Designing a minibinder for a Clostridia nucleotidyltransferase domain

The most distinctive residue of this site is an isoleucine on a target helix, a hydrophobic spot flanked by acidic side chains. The target is a polymerase beta nucleotidyltransferase domain-containing protein from Clostridia, and the binder is a helical miniprotein of 65 residues.

Target sequence: MDLQTKKYSLPAKEKGIIKEKISACLLTIQEILFAYVHGSFIADGFRDIDLAVYLRNNIQEPTLYEIDLEMKLEKLINHPIDVRVLNSAPLSFQSSVIKTGTLLFSKDEDLRIDFQVLTLKMYFDFEPFRRRYMKEVFSIEI

Starting binder: ESPEERRIRRRVRRKVPRDMLEATGEYVARYGLDRDEAIFAFRSYAALAAERLERLLRTFSRRFQ

Backbone model:
């Protein structure tokens, strides 16, 4: 039995329509200040649409929020979505989204830029130690 | 179990271990834990991940009663 998740390849026009639908939905949600699509959706051959959202306030149970939003969006666009809340996500994930993701919208661009600057500053200060540590302790090359 | 419930269970089972592994890895690296401390941290987080997984699955199960 094949347990692999299905991969998709979509034309740029169809990806654009999906991004517009997601953006329109997220814009109606008051606590979401900005959002990115990231991961393999930007490239060819993707499984889930990877979505990262930044909330007005930190929340205690990001996992529950993420699943609720995934279910809402999947009904809308009929495609698997993986939502992550940026606010409390690991620094390496935050920096990856900023470096390689595509901004969908922003309700507070000054806040978003501050987040981006701070995250990248913290990432550059931290990443050399993280990479060396993972290699030395767990024999993992990055 | 409905198709929706099955999708939720799959999501929880995917997200919780991923999130805990990432958080533990960043914690271990941030504080420079030695090998024995790192092993303890990952074992501790593994136990917490199982507990959190069960709690979240119960929370979602209540929505379908």
């Amino acid at each position: 039995m094949d347990l692999q998740t299905k991969k998709y390849s979509l034309p740029a026009k169809e990806k654009g329509i999906i991004k517009e639908k997601i953006s329109a939905c997220l814009l109606t949600i008051q606590e979401i200040l900005f959002a990115y699509v990231h991961g393999s959706f930007i490239a060819d051959g993707f499984r889930d649409i990877d979505l990262a959202v930044y909330l007005r306030n930190n929340i205690q149970e990001p996992t529950l929020y993420e699943i609720d939003l995934e279910m809402k969006l999947e009904k809308l666009i009929n495609h698997p979505i993986d939502v992550r809340v940026l606010n409390s996500a690991p620094l390496s994930f935050q920096s990856s989204v900023i470096k390689t993701g595509t901004l969908l919208f922003s309700k507070d661009e000054d806040l978003r830029i501050d987040f981006q600057v701070l995250t990248l500053k913290m990432y550059f200060d931290f990443e050399p130690f993280r990479r060396r540590y993972m290699k030395e302790v767990f024999s993992i090359e990055i | 179990e409905s198709p929706e419930e099955r999708r939720i269970r799959r999501r929880v089972r995917r997200k919780v271990p991923r999130d805990m592994l990432e958080a533990t890895g960043e914690y271990v690296a941030r504080y420079g834990l030695d090998r024995d401390e790192a092993i303890f941290a990952f074992r501790s987080y593994a136990a917490l991940a199982a507990e959190r997984l069960e709690r979240l699955l119960r929370t979602f199960s209540r929505r379908f009663q």

That isoleucine is target Ile67. At the start, binder Arg11, Val12 and Lys15 meet it from helix 1, and Phe60 from helix 2. Every structure and every effect on binding described here comes from a model's predictions, and none is measured. Each step mutates the working design, meaning the highest-ranked binder so far.

Step 1. A29R ranks lower than the start. Binder Ala29, on helix 1, rests against target Arg130, and with arginine there the model cannot place the binder reliably. Crowding or repulsion between the two arginines is a plausible cause.

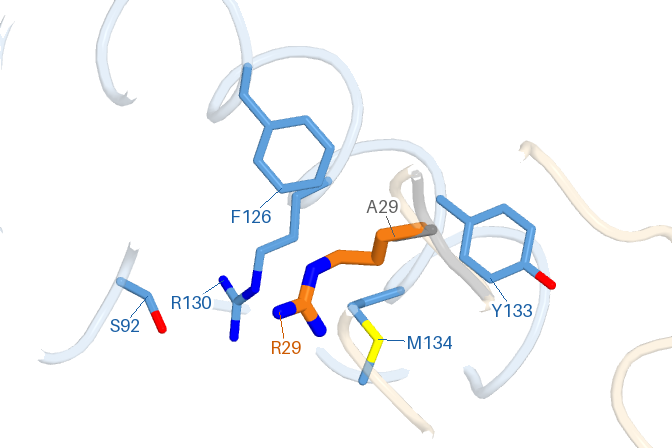
A29R overlaid on the earlier pose near target Arg130 and Tyr133, with the old side chain gray, the new one orange and target residues blue. The close-ups each come from a single predicted structure, whose polar contacts are dashed; only those that persist from model to model count as bonds in the text.

Step 2. R18G/E26Q/L56Y/R63N is predicted to be deleterious. Beforehand, binder Arg18 and Arg63 form salt bridges with target Asp82 and Asp68, Glu26 hydrogen-bonds to the target's Leu91 backbone, and Leu56 lies against target Thr63 and Leu64. The variant has no dependable pose, and no single mutation can be blamed.

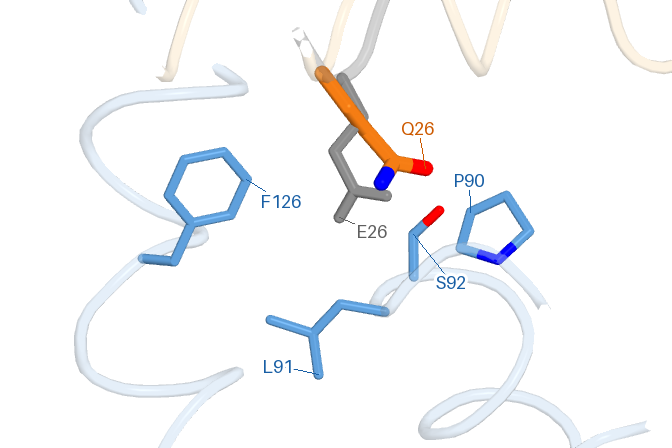
E26Q overlaid on the earlier pose near target Pro90, Leu91 and Ser92.

Step 3. D19Q ranks higher and enters the working design. On helix 1, binder Asp19 pairs with target Arg84 but sits close to the negative charge of target Glu66. Glutamine still touches Arg84 and hydrogen-bonds to target Thr63 and Glu66. A neutral amide probably suits a position lying between opposite charges.

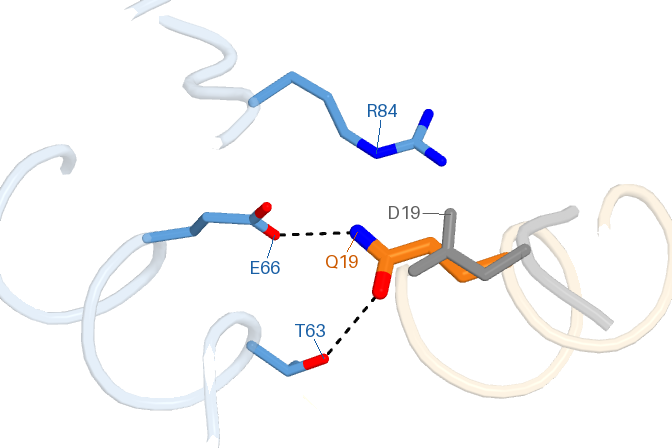
D19Q with target Thr63, Glu66 and Arg84.

Step 4. V28L makes the design less likely to bind, by the model. Binder Val28, on helix 1, meets target Tyr133 through packing and a backbone hydrogen bond. The leucine variant is not confidently docked, which suggests that a longer side chain fits poorly.

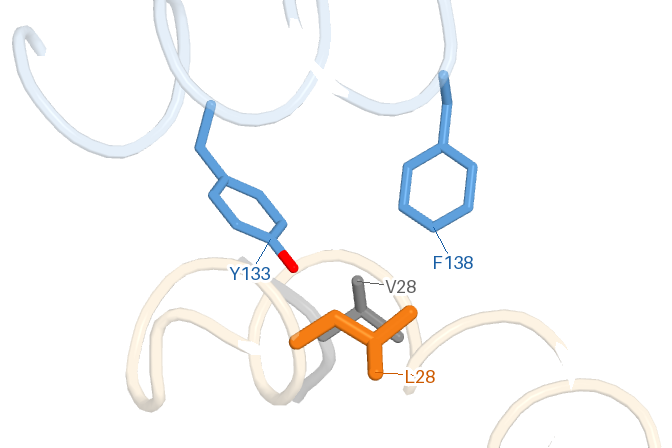
V28L with target Tyr133 and Phe138.

Step 5. E4K ranks far lower. Binder Glu4, early in helix 1, only grazes target Met71, yet the charge reversal leaves the binder's placement uncertain. So light a contact does not explain so large a drop.

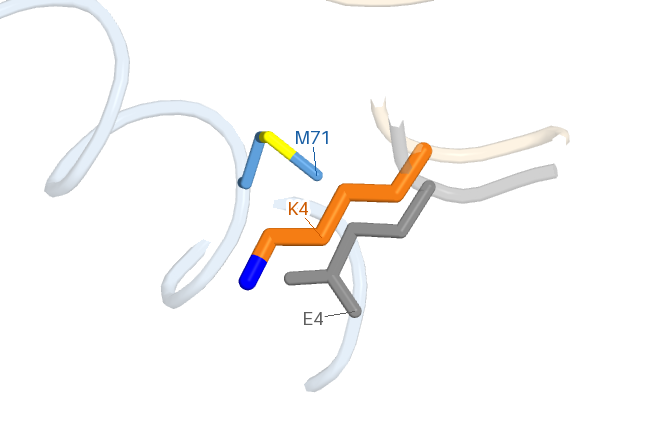
E4K overlaid on the earlier pose near target Met71.

Step 6. R52I is predicted to be deleterious. Binder Arg52, on helix 2, forms a salt bridge with target Glu61, whereas isoleucine makes no lasting target contact. Reaching this part of the target seems to take a long, polar side chain.

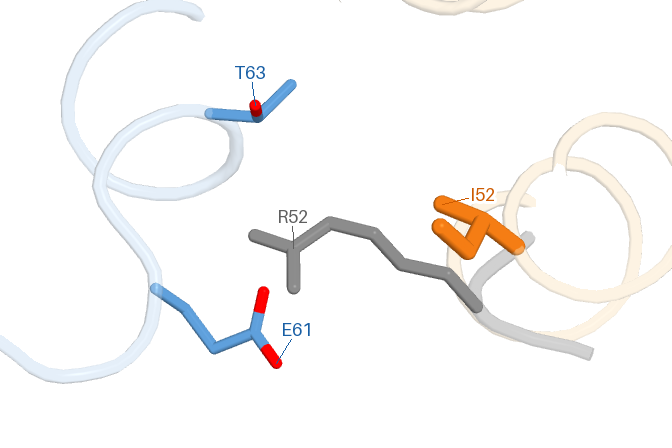
R52I with target Glu61 and Thr63.

Step 7. A29R, now in the design carrying Gln19, again ranks lower. Binder Ala29 nestles against target Arg130 and Tyr133, and arginine once more yields no trustworthy pose. The repeat supports a preference for something small or uncharged here.

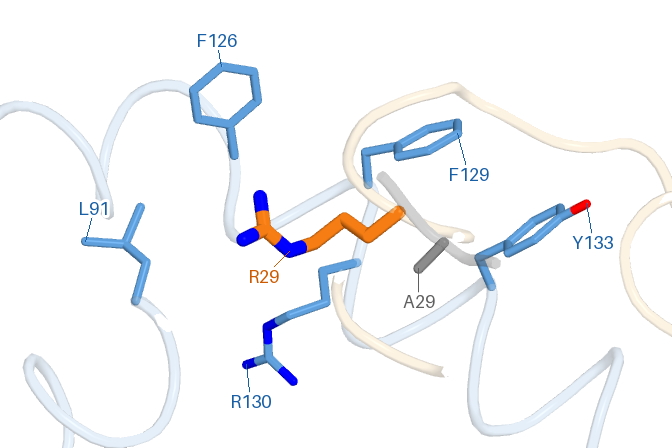
A29R with target Phe126, Arg130 and Tyr133.

Step 8. F40G is predicted to be beneficial and is kept. Neither phenylalanine nor glycine at this helix 2 position holds a target contact. Elsewhere, binder Arg11 trades packing against target Met71 for Glu70, but the contacts offer no clear reason for the gain.

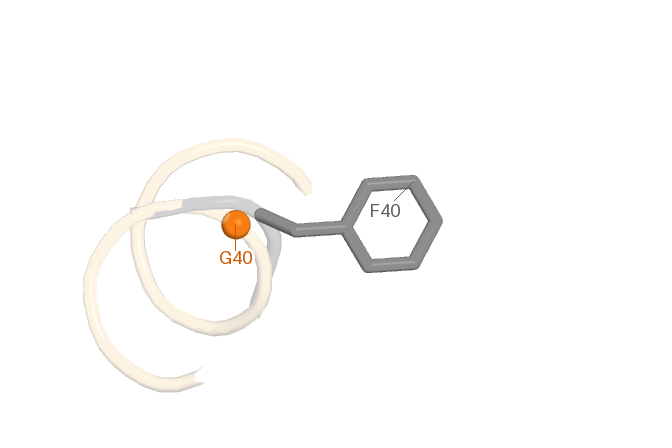
F40G, with no target residue close enough to draw.

Step 9. V28L, retried alongside Gly40, ranks lower. This time leucine retains both interactions with target Tyr133 and also reaches target Phe138. However, binder Lys15 loses packing against target Glu66 and Glu70, and binder Arg18 approaches the like-charged target Arg84. The local gain may come at the expense of fit elsewhere.

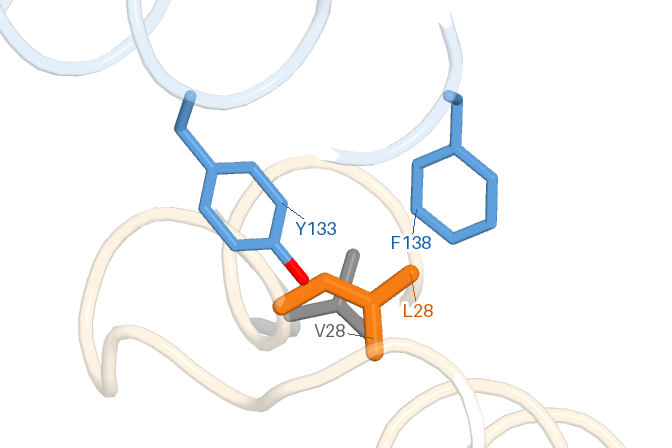
V28L beside target Tyr133 and Phe138.

Step 10. R7E is predicted to be neutral and is not kept. Binder Arg7, on helix 1, leans on target Met71, which glutamate only brushes. The arginine has no salt bridge with the target to lose, which may be why reversing its charge is tolerated.

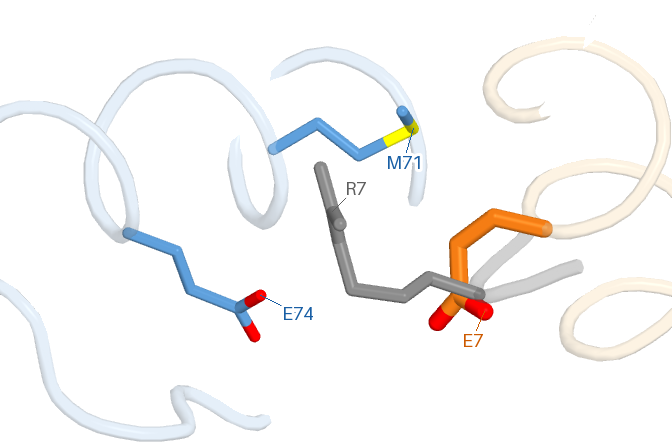
R7E with target Met71 and Glu74.

Step 11. With V28F, the design is far less likely to bind, by the model. Binder Val28 sits against target Tyr133, while the phenylalanine variant cannot be placed with confidence. The ring fares worse than leucine, consistent with a penalty that grows with size.

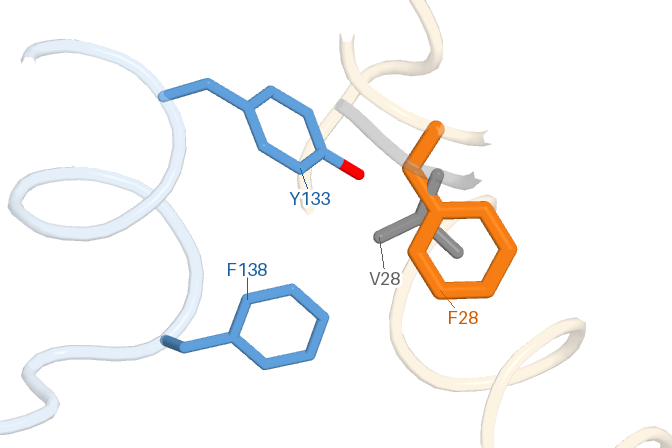
V28F with target Tyr133 and Phe138.

Step 12. F60V ranks far higher and joins the working design. Binder Phe60 covers target Leu64 and Ile67, whereas valine just skims Leu64. Meanwhile, binder Leu56 gains packing against target Glu61, and binder Arg35 a hydrogen bond to the target's Val137 backbone, although some helix 1 contacts are lost. The smaller side chain may let the binder settle more comfortably.

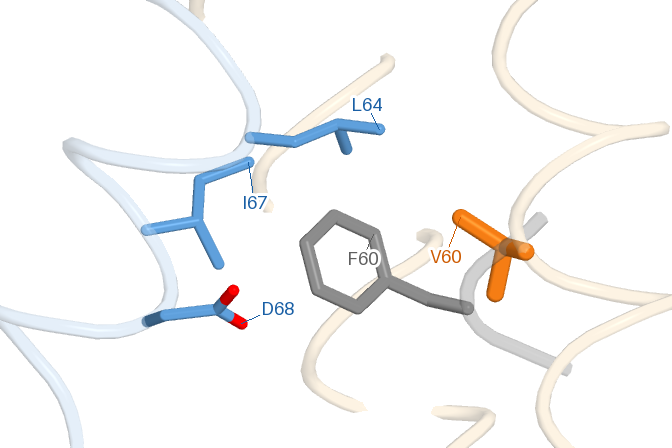
F60V with target Leu64, Ile67 and Asp68.

Step 13. E1M/Q19D/E22D/A29R ranks lower. Binder position 1 stays off the interface, and Asp22 keeps the salt bridge with target Arg84 but no longer reaches target Pro90. Binder Asp19 gives up the glutamine's hydrogen bonds and again faces target Glu66, while binder Arg29 lies against target Arg130. Both like-charge pairings echo earlier steps, though their shares of the loss cannot be separated.

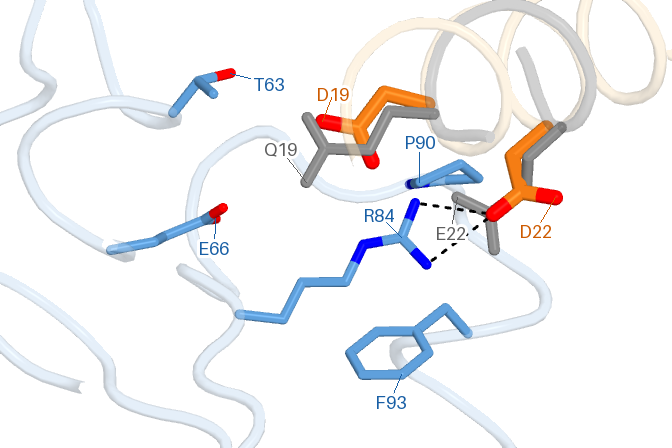
Q19D/E22D with target Thr63, Glu66, Arg84 and Pro90.

Step 14. V28L, now with Val60 present, is again predicted to be deleterious. Binder Val28 has its packing and backbone hydrogen bond with target Tyr133, but leucine holds no stable contact. Leucine thus trails valine in three backgrounds, with a different structural picture each time.

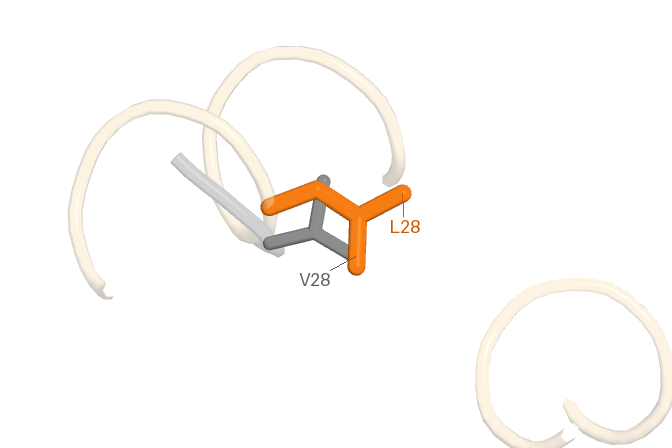
V28L with the old binder overlaid on the new pose and no target residue close enough to draw.

Step 15. E1M/R7E/Y27T/D36E ranks higher, and all four mutations are carried forward. Binder positions 1 and 27 have no persistent target contact before or after. Binder Glu7 meets target Met71 as arginine did, and Glu36 newly grazes target Ile142. The pose shifts, and binder Gln19 loses its contacts with target Glu66 and Arg84. These changes do not explain the gain, and no one mutation can be credited.

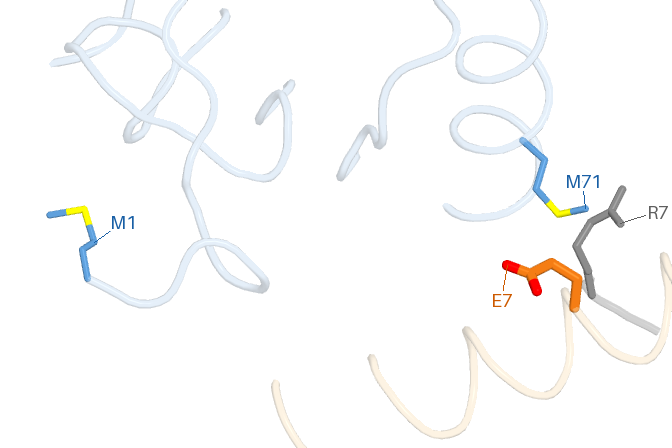
R7E with target Met1 and Met71.

Step 16. I8V/R11F/K15E/V60A ranks far lower. In the working design, binder Ile8, Arg11 and Lys15 surround target Ile67, and Val60 lightly touches target Leu64. Arg11 also pairs with target Glu70 and Glu74, and Lys15 with target Glu66, Glu70 and Asp82. The variant has no reliable pose. Removing two positive charges and putting a negative one into this acidic patch is a likely cause, although no mutation is tested alone.

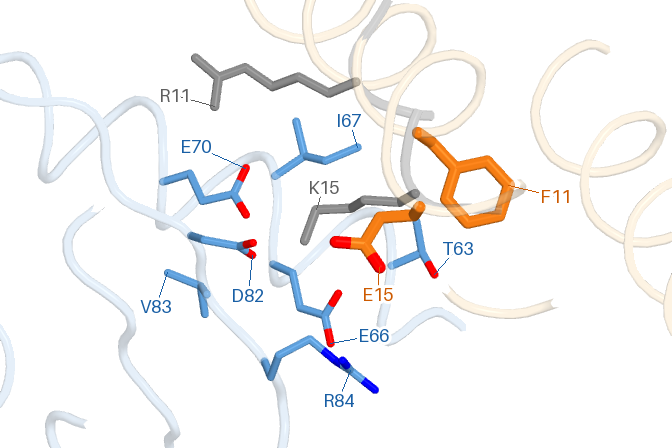
R11F/K15E overlaid on the earlier pose near target Glu66, Ile67, Glu70 and Asp82.

Step 17. R63Y leaves the design less likely to bind, by the model. Binder Arg63, late in helix 2, forms a salt bridge with target Asp68. Tyrosine finds no steady partner, and binder Thr59 loses contact with target Leu64. The charge pair probably helps hold this end of the helix down.

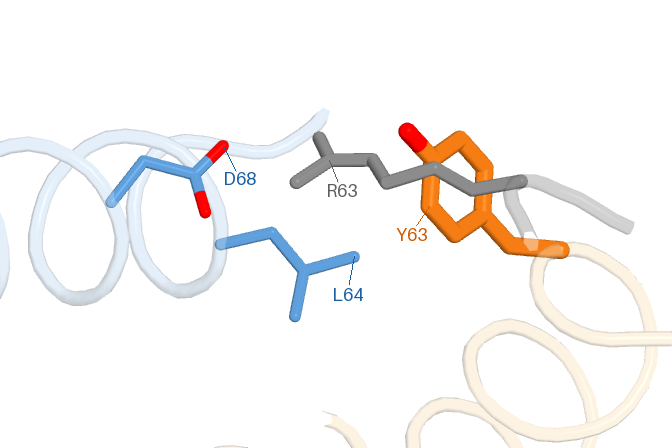
R63Y with target Leu64 and Asp68.

The best design overall comes from step 15 and carries E1M/R7E/D19Q/Y27T/D36E/F40G/F60V. It ranks far higher than the start, and its interface is confidently predicted.

Final binder: MSPEEREIRRRVRRKVPRQMLEATGETVARYGLDREEAIGAFRSYAALAAERLERLLRTVSRRFQ

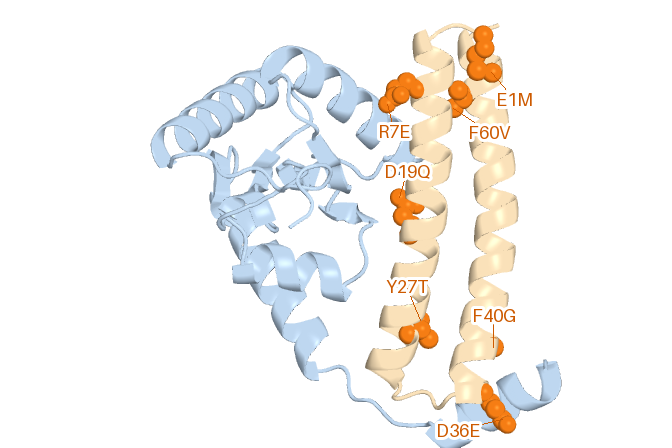
The final complex, with the target pale blue, the binder pale orange and side chains that differ from the start as orange spheres.

Against this target, the predictions favor hydrophobic packing on Ile67 combined with positive charges facing the nearby acids. Binder Ile8 and Val12 supply packing, while the long, basic Arg11 and Lys15 do both jobs. Farther along helix 1, binder Arg18 and Glu22 pair with target Asp82 and Arg84, Glu26 hydrogen-bonds to the target backbone at Leu91 and Ser92, and neutral glutamine is preferred to aspartate at position 19. On helix 2, binder Leu56 and Thr59 cover target Leu64, and the model favors arginines at 52 and 63 and valine over phenylalanine at 60.

The predictions argue against enlarging binder Val28, placing arginine at 29 or lysine at 4, and, on the evidence of one combined variant, giving up the positive charges at 11 and 15.